Mutating a minibinder against a glutaredoxin-like protein

The target is a glutaredoxin-like protein from sordariomyceta.

Target sequence: MRASSHLLQQACRITLFTRENCGLCTRAKSALSAVWDSRPFEYREVDIVKPEARRWRDLYDFDVPVAHISKTGAPEEDPKLASAAVKLMHRFTPEDVKAKMDAVEATPLKP

Starting minibinder: NEKKEKLRKIIRELLKSEDKEYLKKFLKRLGKINGLEKEVEELIKEIEKNEEENQEKIVELIIKIIFENLDDYYIEDLVNIFSERIKEIKEEQ

Backbone model:
Amino acid sequence: MRASSHLLQQACRITLFTRENCGLCTRAKSALSAVWDSRPFEYREVDIVKPEARRWRDLYDFDVPVAHISKTGAPEEDPKLASAAVKLMHRFTPEDVKAKMDAVEATPLKP
Amino acid sequence: NEKKEKLRKIIRELLKSEDKEYLKKFLKRLGKINGLEKEVEELIKEIEKNEEENQEKIVELIIKIIFENLDDYYIEDLVNIFSERIKEIKEEQ
């Protein structure tokens, strides 16, 4: 409810780690879509089964869907830094997503 | 019942595979998320003994842990996840 939140319409990037034939992943996409309708974010998907995503599959094979929430200007996702990422796993609601977005947006941007 | 029996068959296949590390990795992750690290560590030790007479006991313990700690939606996805891994293991060998 701060003016800065209003001014940062796409302050967050959400990267969804997902795979085919995943019912929970489908539900996660629905939750993200519901949030996007009122609070747009930069959206990216990573299919962890693809060969180029092997390191992500090593991390998240049993945990998809996983959503990383970061500032739009944050560095590219790096598997070595995944443990420090702000994230949601398995089942999450639109409210869960908004809470993580709030936490990320509350961190001051460095000039 | 049907989902449980399908998962038993898949777990038996994973236990026979050269890559028991995949199943152990899953169990460690499950234990960490659900606060079952000691139970999982003991189960992993039994898996590492690689004694055929204990295989069905191990399968049933894994099934029990899965069905006691994971919801039906995830268990449905888990069947797909494990099945894809079995295909990959066969292709690698």

All structures and binding outcomes here are computed predictions, not measurements.

Trial 1 makes F26L and Y73E in the binder and is predicted to bind worse than the start. F26, in the binder's second helix, originally rests against the target's F62, while Y73, in the fifth helix, lies against target L24 and R27. Both aromatic rings go at once, and the variant has no reliable placement on the target. Neither mutation is kept.

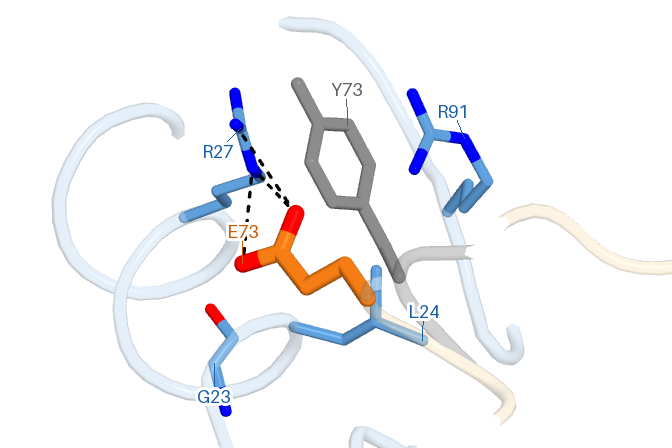
Y73E near target L24, R27 and R91, with the old side chain gray, the new one orange and target residues blue. Here and below, any dashes link polar atoms that lie close in one sampled model; the text goes by what most predictions agree on, which may be fewer bonds.

Trial 2 combines F26W, R29A and E88F, and is predicted to bind worse than the start. Binder R29 and E88 normally form salt bridges with target D63 and R57. Alanine and phenylalanine cannot supply those charges, and tryptophan needs more room beside target F62. The binding geometry becomes uncertain, and all three are dropped.

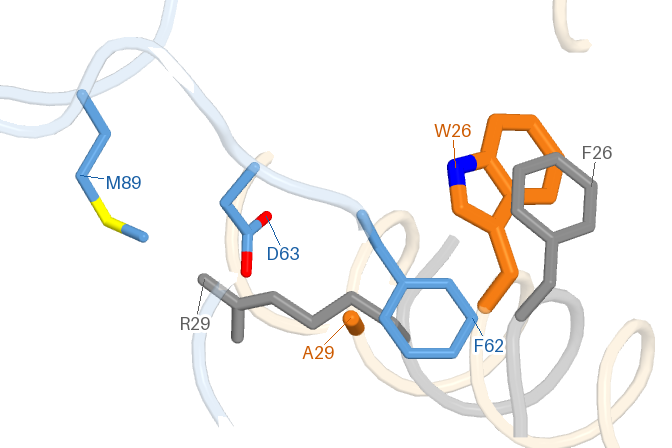
R29A and F26W with target F62, D63 and M89.

With F26I, Y73F and N80D, trial 3 is also predicted to bind worse. Binder N80 hydrogen-bonds to the backbone of target N21, and aspartate lacks its amide donor. Y73F removes only a hydroxyl, whereas F26I removes a ring. With no dependable model of the complex, the cause stays open and the start stands.

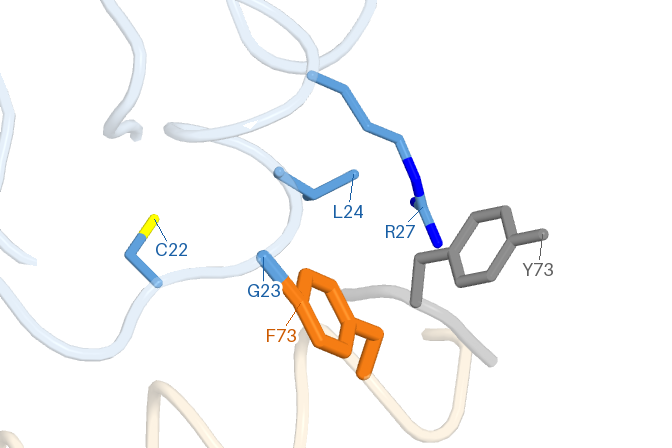
Y73F with target C22, G23, L24 and R27.

Trial 4 pairs F26L with D77R, and predicted binding is worse than the start's. Binder D77 touches target C22 and hydrogen-bonds to the backbone of G23 and L24, where a target helix begins. Exposed backbone NH groups at such a spot typically welcome a small carboxylate, so arginine looks ill suited, though F26L may contribute. The variant finds no clear binding position and is discarded.

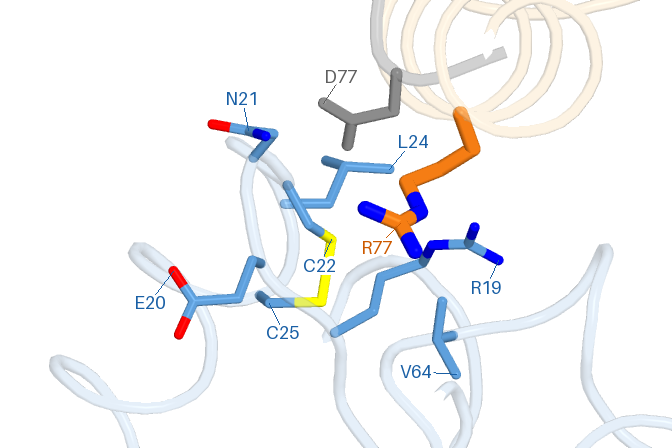
D77R laid onto the earlier design's pose, near target R19, N21, C22 and L24.

In trial 5, F26T, I81Q and E88P give a design predicted to bind worse, so the start remains. Binder F26 and I81 both provide nonpolar contact with target F62, and I81 also meets R19. Both turn polar, while proline gives up the salt bridge to target R57 and may distort the fifth helix. No trustworthy complex emerges.

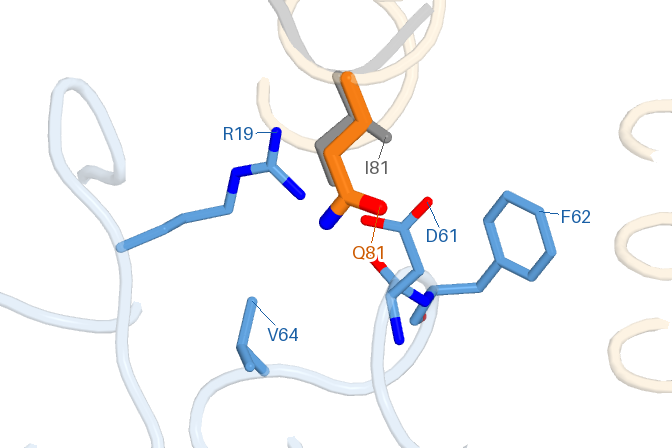
I81Q laid onto the earlier design's pose, with target R19, D61, F62 and V64.

Trial 6 introduces N80Y and E88Y and is predicted to bind worse. Tyrosines replace the binder's small amide at target N21 and its negative charge at target R57. Bulk may be a poor substitute for these specific polar interactions, but the new contacts cannot be read reliably. Both mutations are rejected.

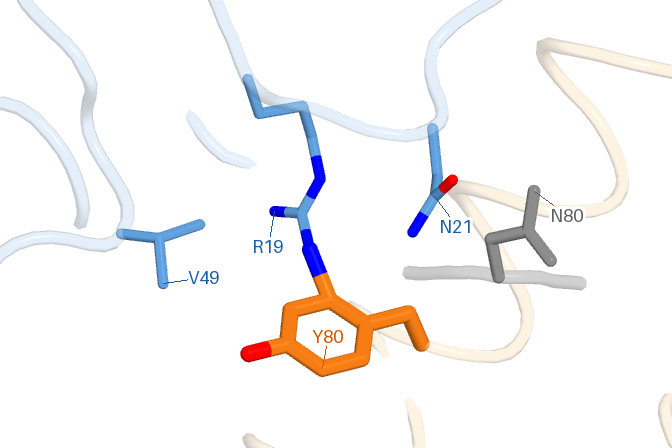
N80Y with target R19, N21 and V49.

Trial 7 brings D72E, Y73D and E84H, and is predicted to bind far better than the start. Binder D73 gives up the tyrosine's contact with target L24 but forms a salt bridge with R27, a plausible source of the gain. Position 72 has no persistent target contact either way. H84 trades a salt bridge with target R19 for glancing contact with R19, V49 and R57, and binder I81 loses touch with F62. No mutation can be credited alone; all three enter the best design so far.

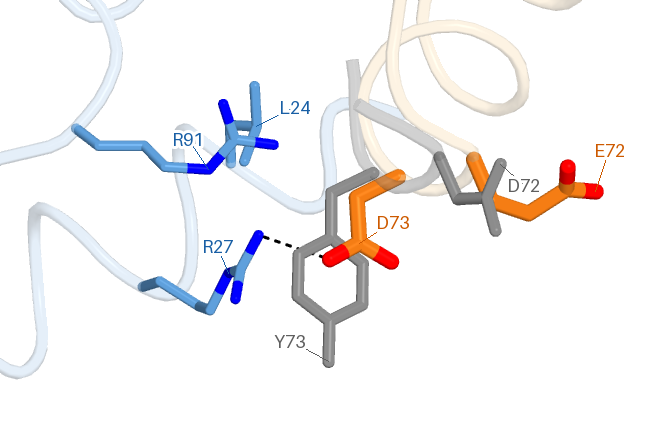
Y73D and D72E with target L24, R27 and R91.

Trial 8 tries F26M, I81P and E88M, which are predicted to bind far worse than the trial 7 design and are dropped. Proline lands within the fifth helix, where I81 meets target R19, and could disrupt the backbone there. The methionines remove the ring beside target F62 and the charge facing R57. The variant's placement is too uncertain to say more.

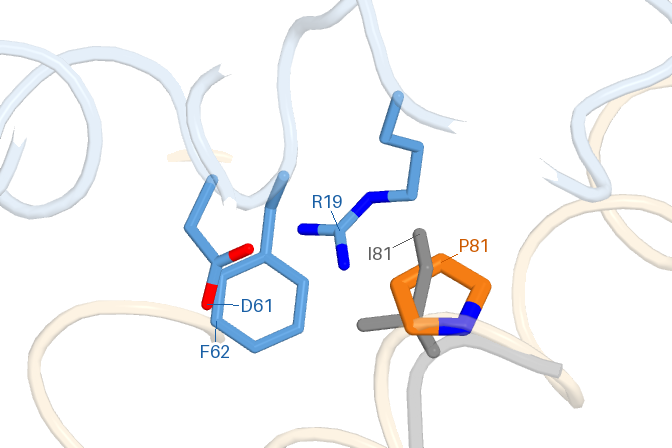
I81P with target R19, D61 and F62.

For trial 9 the mutations are K25L, D77L and H84Q, and the design is predicted to bind far worse. Binder L25 loses the lysine's hydrogen bond to the target's D58 backbone and its contact with F62. L77 touches target R19, C22 and V64, but cannot hydrogen-bond to G23 and L24. Q84 rests against target V49, and binder R29 and I81 gain contact with F62. The added packing apparently fails to repay the lost hydrogen bonds, and nothing is kept.

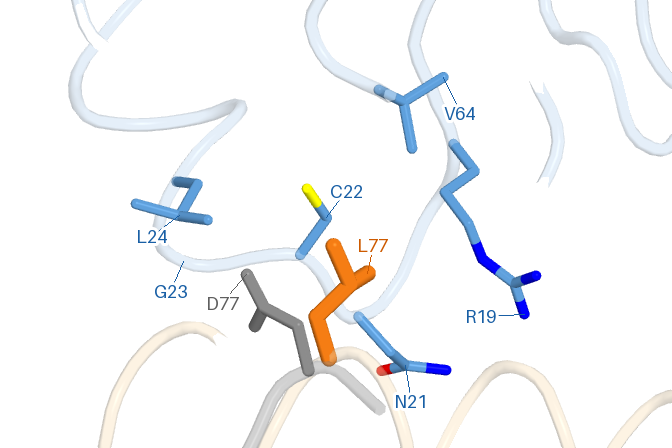
D77L with target R19, C22, G23, L24 and V64.

Trial 10, K25R with H84S, is predicted to bind worse than trial 7's design, which stays in place. Binder R25 keeps the positive charge and the contact with target F62, but loses the hydrogen bond to the D58 backbone. S84 gains one to target R19. Both substitutions tried at 25 lose the same backbone bond, suggesting that lysine's particular geometry matters, though position 84 changes each time too.

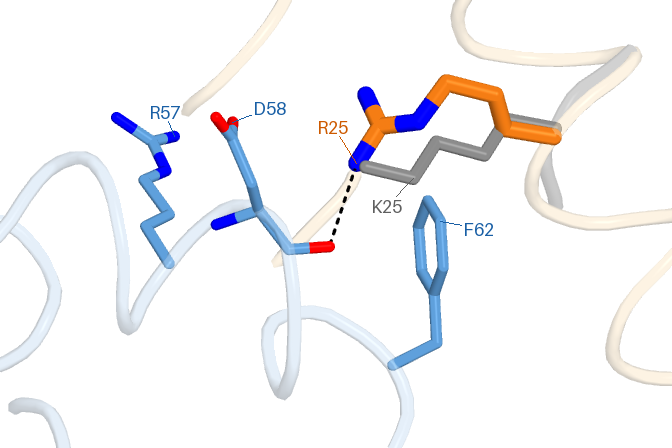
K25R with target R57, D58 and F62.

Trial 11 makes F26H, N80H and F82L and is predicted to bind far worse, so none carries forward. Histidine puts a smaller, more polar ring where F26 meets target F62, and another replaces the amide bonded to target N21. Binder F82 only grazes F62 to begin with. The model cannot settle on a binding arrangement, leaving the individual effects unknown.

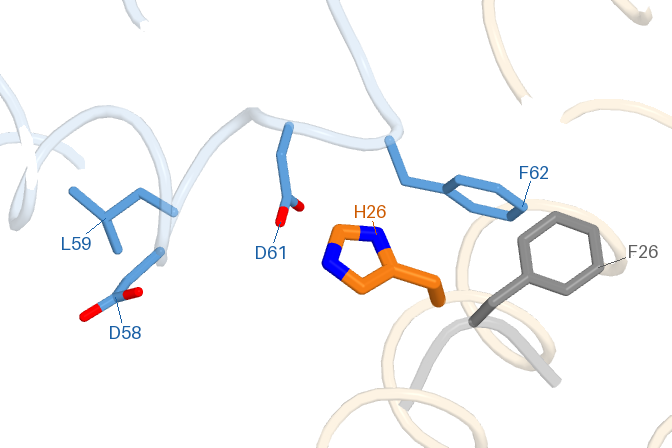
F26H with target D58, L59, D61 and F62.

Trial 12 makes I47V and I81V, and is predicted to bind better than the trial 7 design. Position 47, in the third helix, has no lasting target contact before or after. Binder V81 keeps target R19 and regains F62, while binder R29 picks up F62 and I33 reaches target H90. Trimming the side chains may let the helices seat more closely. Both valines join the best design so far.

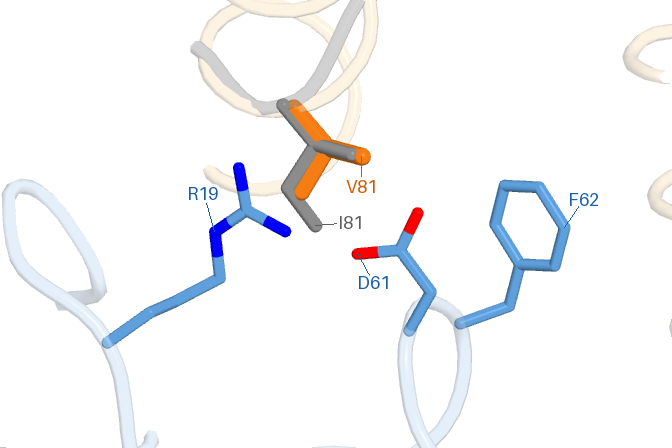
I81V with target R19, D61 and F62.

Trial 13 combines F26L, D73G and N80W, and is predicted to bind far worse than trial 12's design. Glycine removes the salt bridge to target R27 and tends to loosen helices. Tryptophan is much larger than the asparagine at target N21, and the ring against F62 goes too. The complex is poorly defined, and the mutations are discarded.

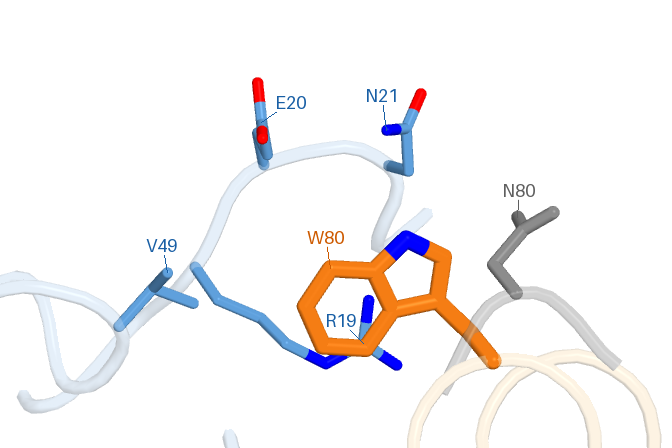
N80W with target R19, E20, N21 and V49.

With R29Y, D77S and E88D, trial 14 is predicted to bind far worse and is set aside. Tyrosine cannot make R29's salt bridge with target D63. Serine lacks D77's charge at the target's G23 and L24 backbone, and the shorter D88 may struggle to reach target R57. These remain inferences, since no reliable bound structure results.

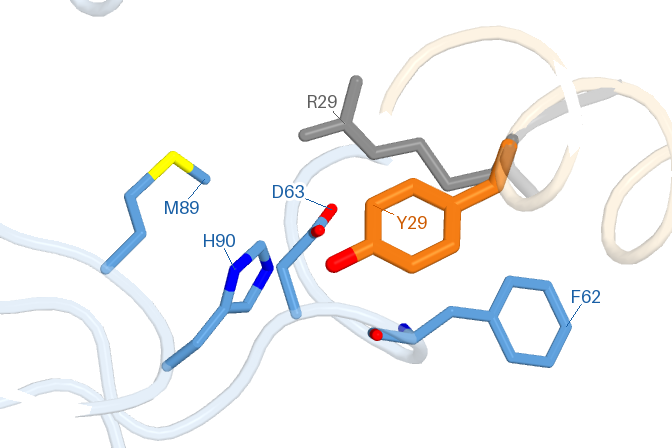
R29Y laid onto the earlier design's pose, with target F62, D63, M89 and H90.

Trial 15 pairs Y22F with N80H, and predicted binding is far worse, leaving trial 12's design in place. Binder F22 meets target F62 just as the tyrosine does. H80 still touches target N21 but loses the backbone hydrogen bond. That loss is the most visible explanation, and it comes despite a new salt bridge from binder K25 to target D61 and contact between binder F82 and target F62.

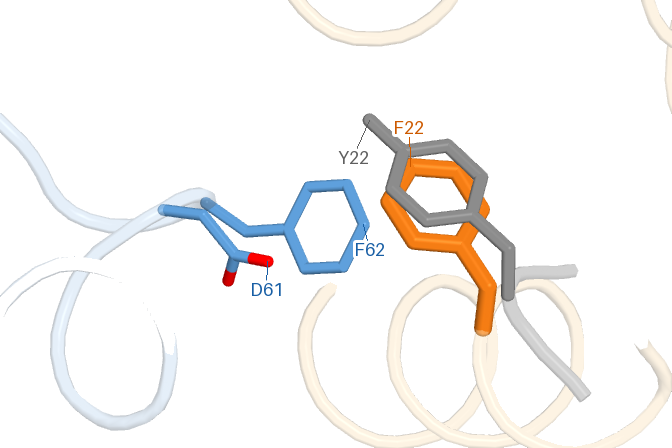
Y22F with target D61 and F62.

Trial 16 combines Y22F, I33L and V79A, and is predicted to bind better than the trial 12 design. Binder F22 keeps target F62, L33 keeps target H90, and position 79 has no regular target contact either way, so the contacts don't explain the gain. Y22F is evidently tolerated here, which points toward N80H as the problem in trial 15. All three become part of the best design so far.

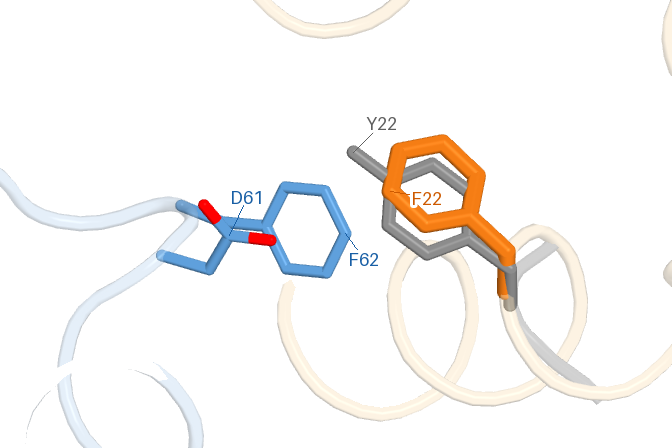
Y22F with target D61 and F62.

Trial 17, F26L with E91A, is predicted to bind far worse than trial 16's design and is dropped. Binder L26 still touches target F62, and binder position 91 makes no sustained contact before or after. Binder K25 gains a salt bridge to target D61, but V81 loses its contact with target R19 and H84 its hydrogen bond to the same arginine. Replacing the ring may shift how the whole binder sits, though E91A could contribute.

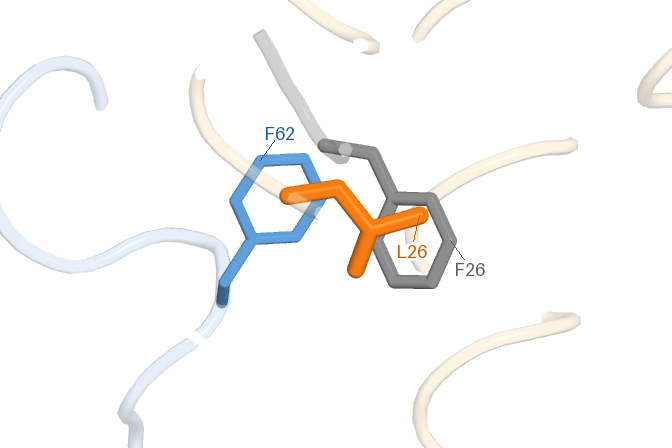
F26L with target F62.

Trial 18 makes F26Y and D77E and is predicted to bind far worse, so neither is kept. Both look conservative, adding a hydroxyl beside target F62 and a methylene to the carboxylate at target G23 and L24. Yet the binder no longer takes a well-defined position, suggesting that at least one of these sites needs a close fit.

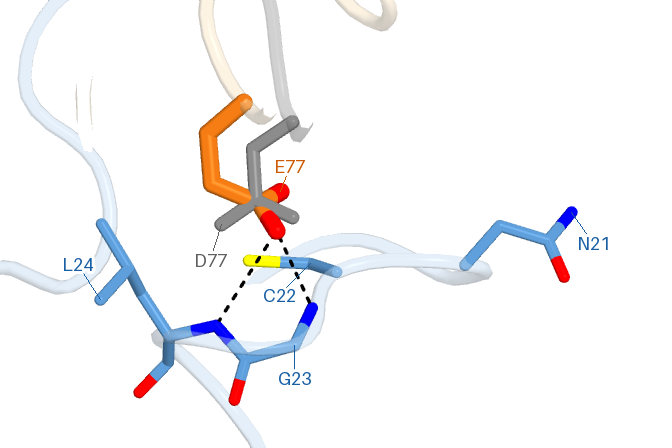
D77E with target N21, C22, G23 and L24.

The overall best is the trial 16 design, predicted to bind far better than the start, with a confidently modelled interface. It carries Y22F, I33L, I47V, D72E, Y73D, V79A, I81V and E84H.

Final sequence: NEKKEKLRKIIRELLKSEDKEFLKKFLKRLGKLNGLEKEVEELIKEVEKNEEENQEKIVELIIKIIFENLDEDYIEDLANVFSHRIKEIKEEQ

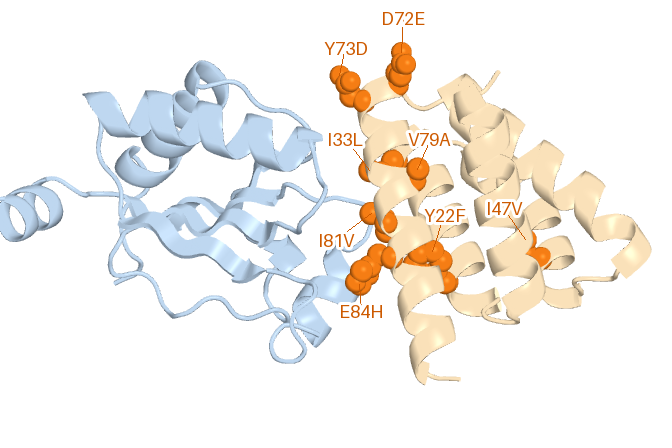
The final complex, with the target pale blue, the binder pale orange and side chains that differ from the start as orange spheres.

The predictions favor surrounding target F62 with binder F22, F26, V81 and the long side chains of K25 and R29, with nonpolar L33 at target H90. Every variant replacing F26 is predicted to bind worse, although none changes it alone. They also favor short polar side chains facing the target backbone: aspartate at 77 for G23 and L24, and asparagine at 80 for N21. Binder K25 adds a backbone hydrogen bond to target D58, and Y74 one to F62.

Around this center, the predictions favor complementary charges: binder K25 and R29 opposite target D58 and D63, and binder D71, D73 and E88 opposite target R91, R27 and R57. At target R19, neutral hydrogen bonding from binder H84 appears sufficient. The changes to avoid, as far as these combined mutations show, are replacing F26, adding bulk at 77 or 80, giving up backbone hydrogen bonds or the salt bridges at 29 and 88, and putting proline or glycine into the fifth helix.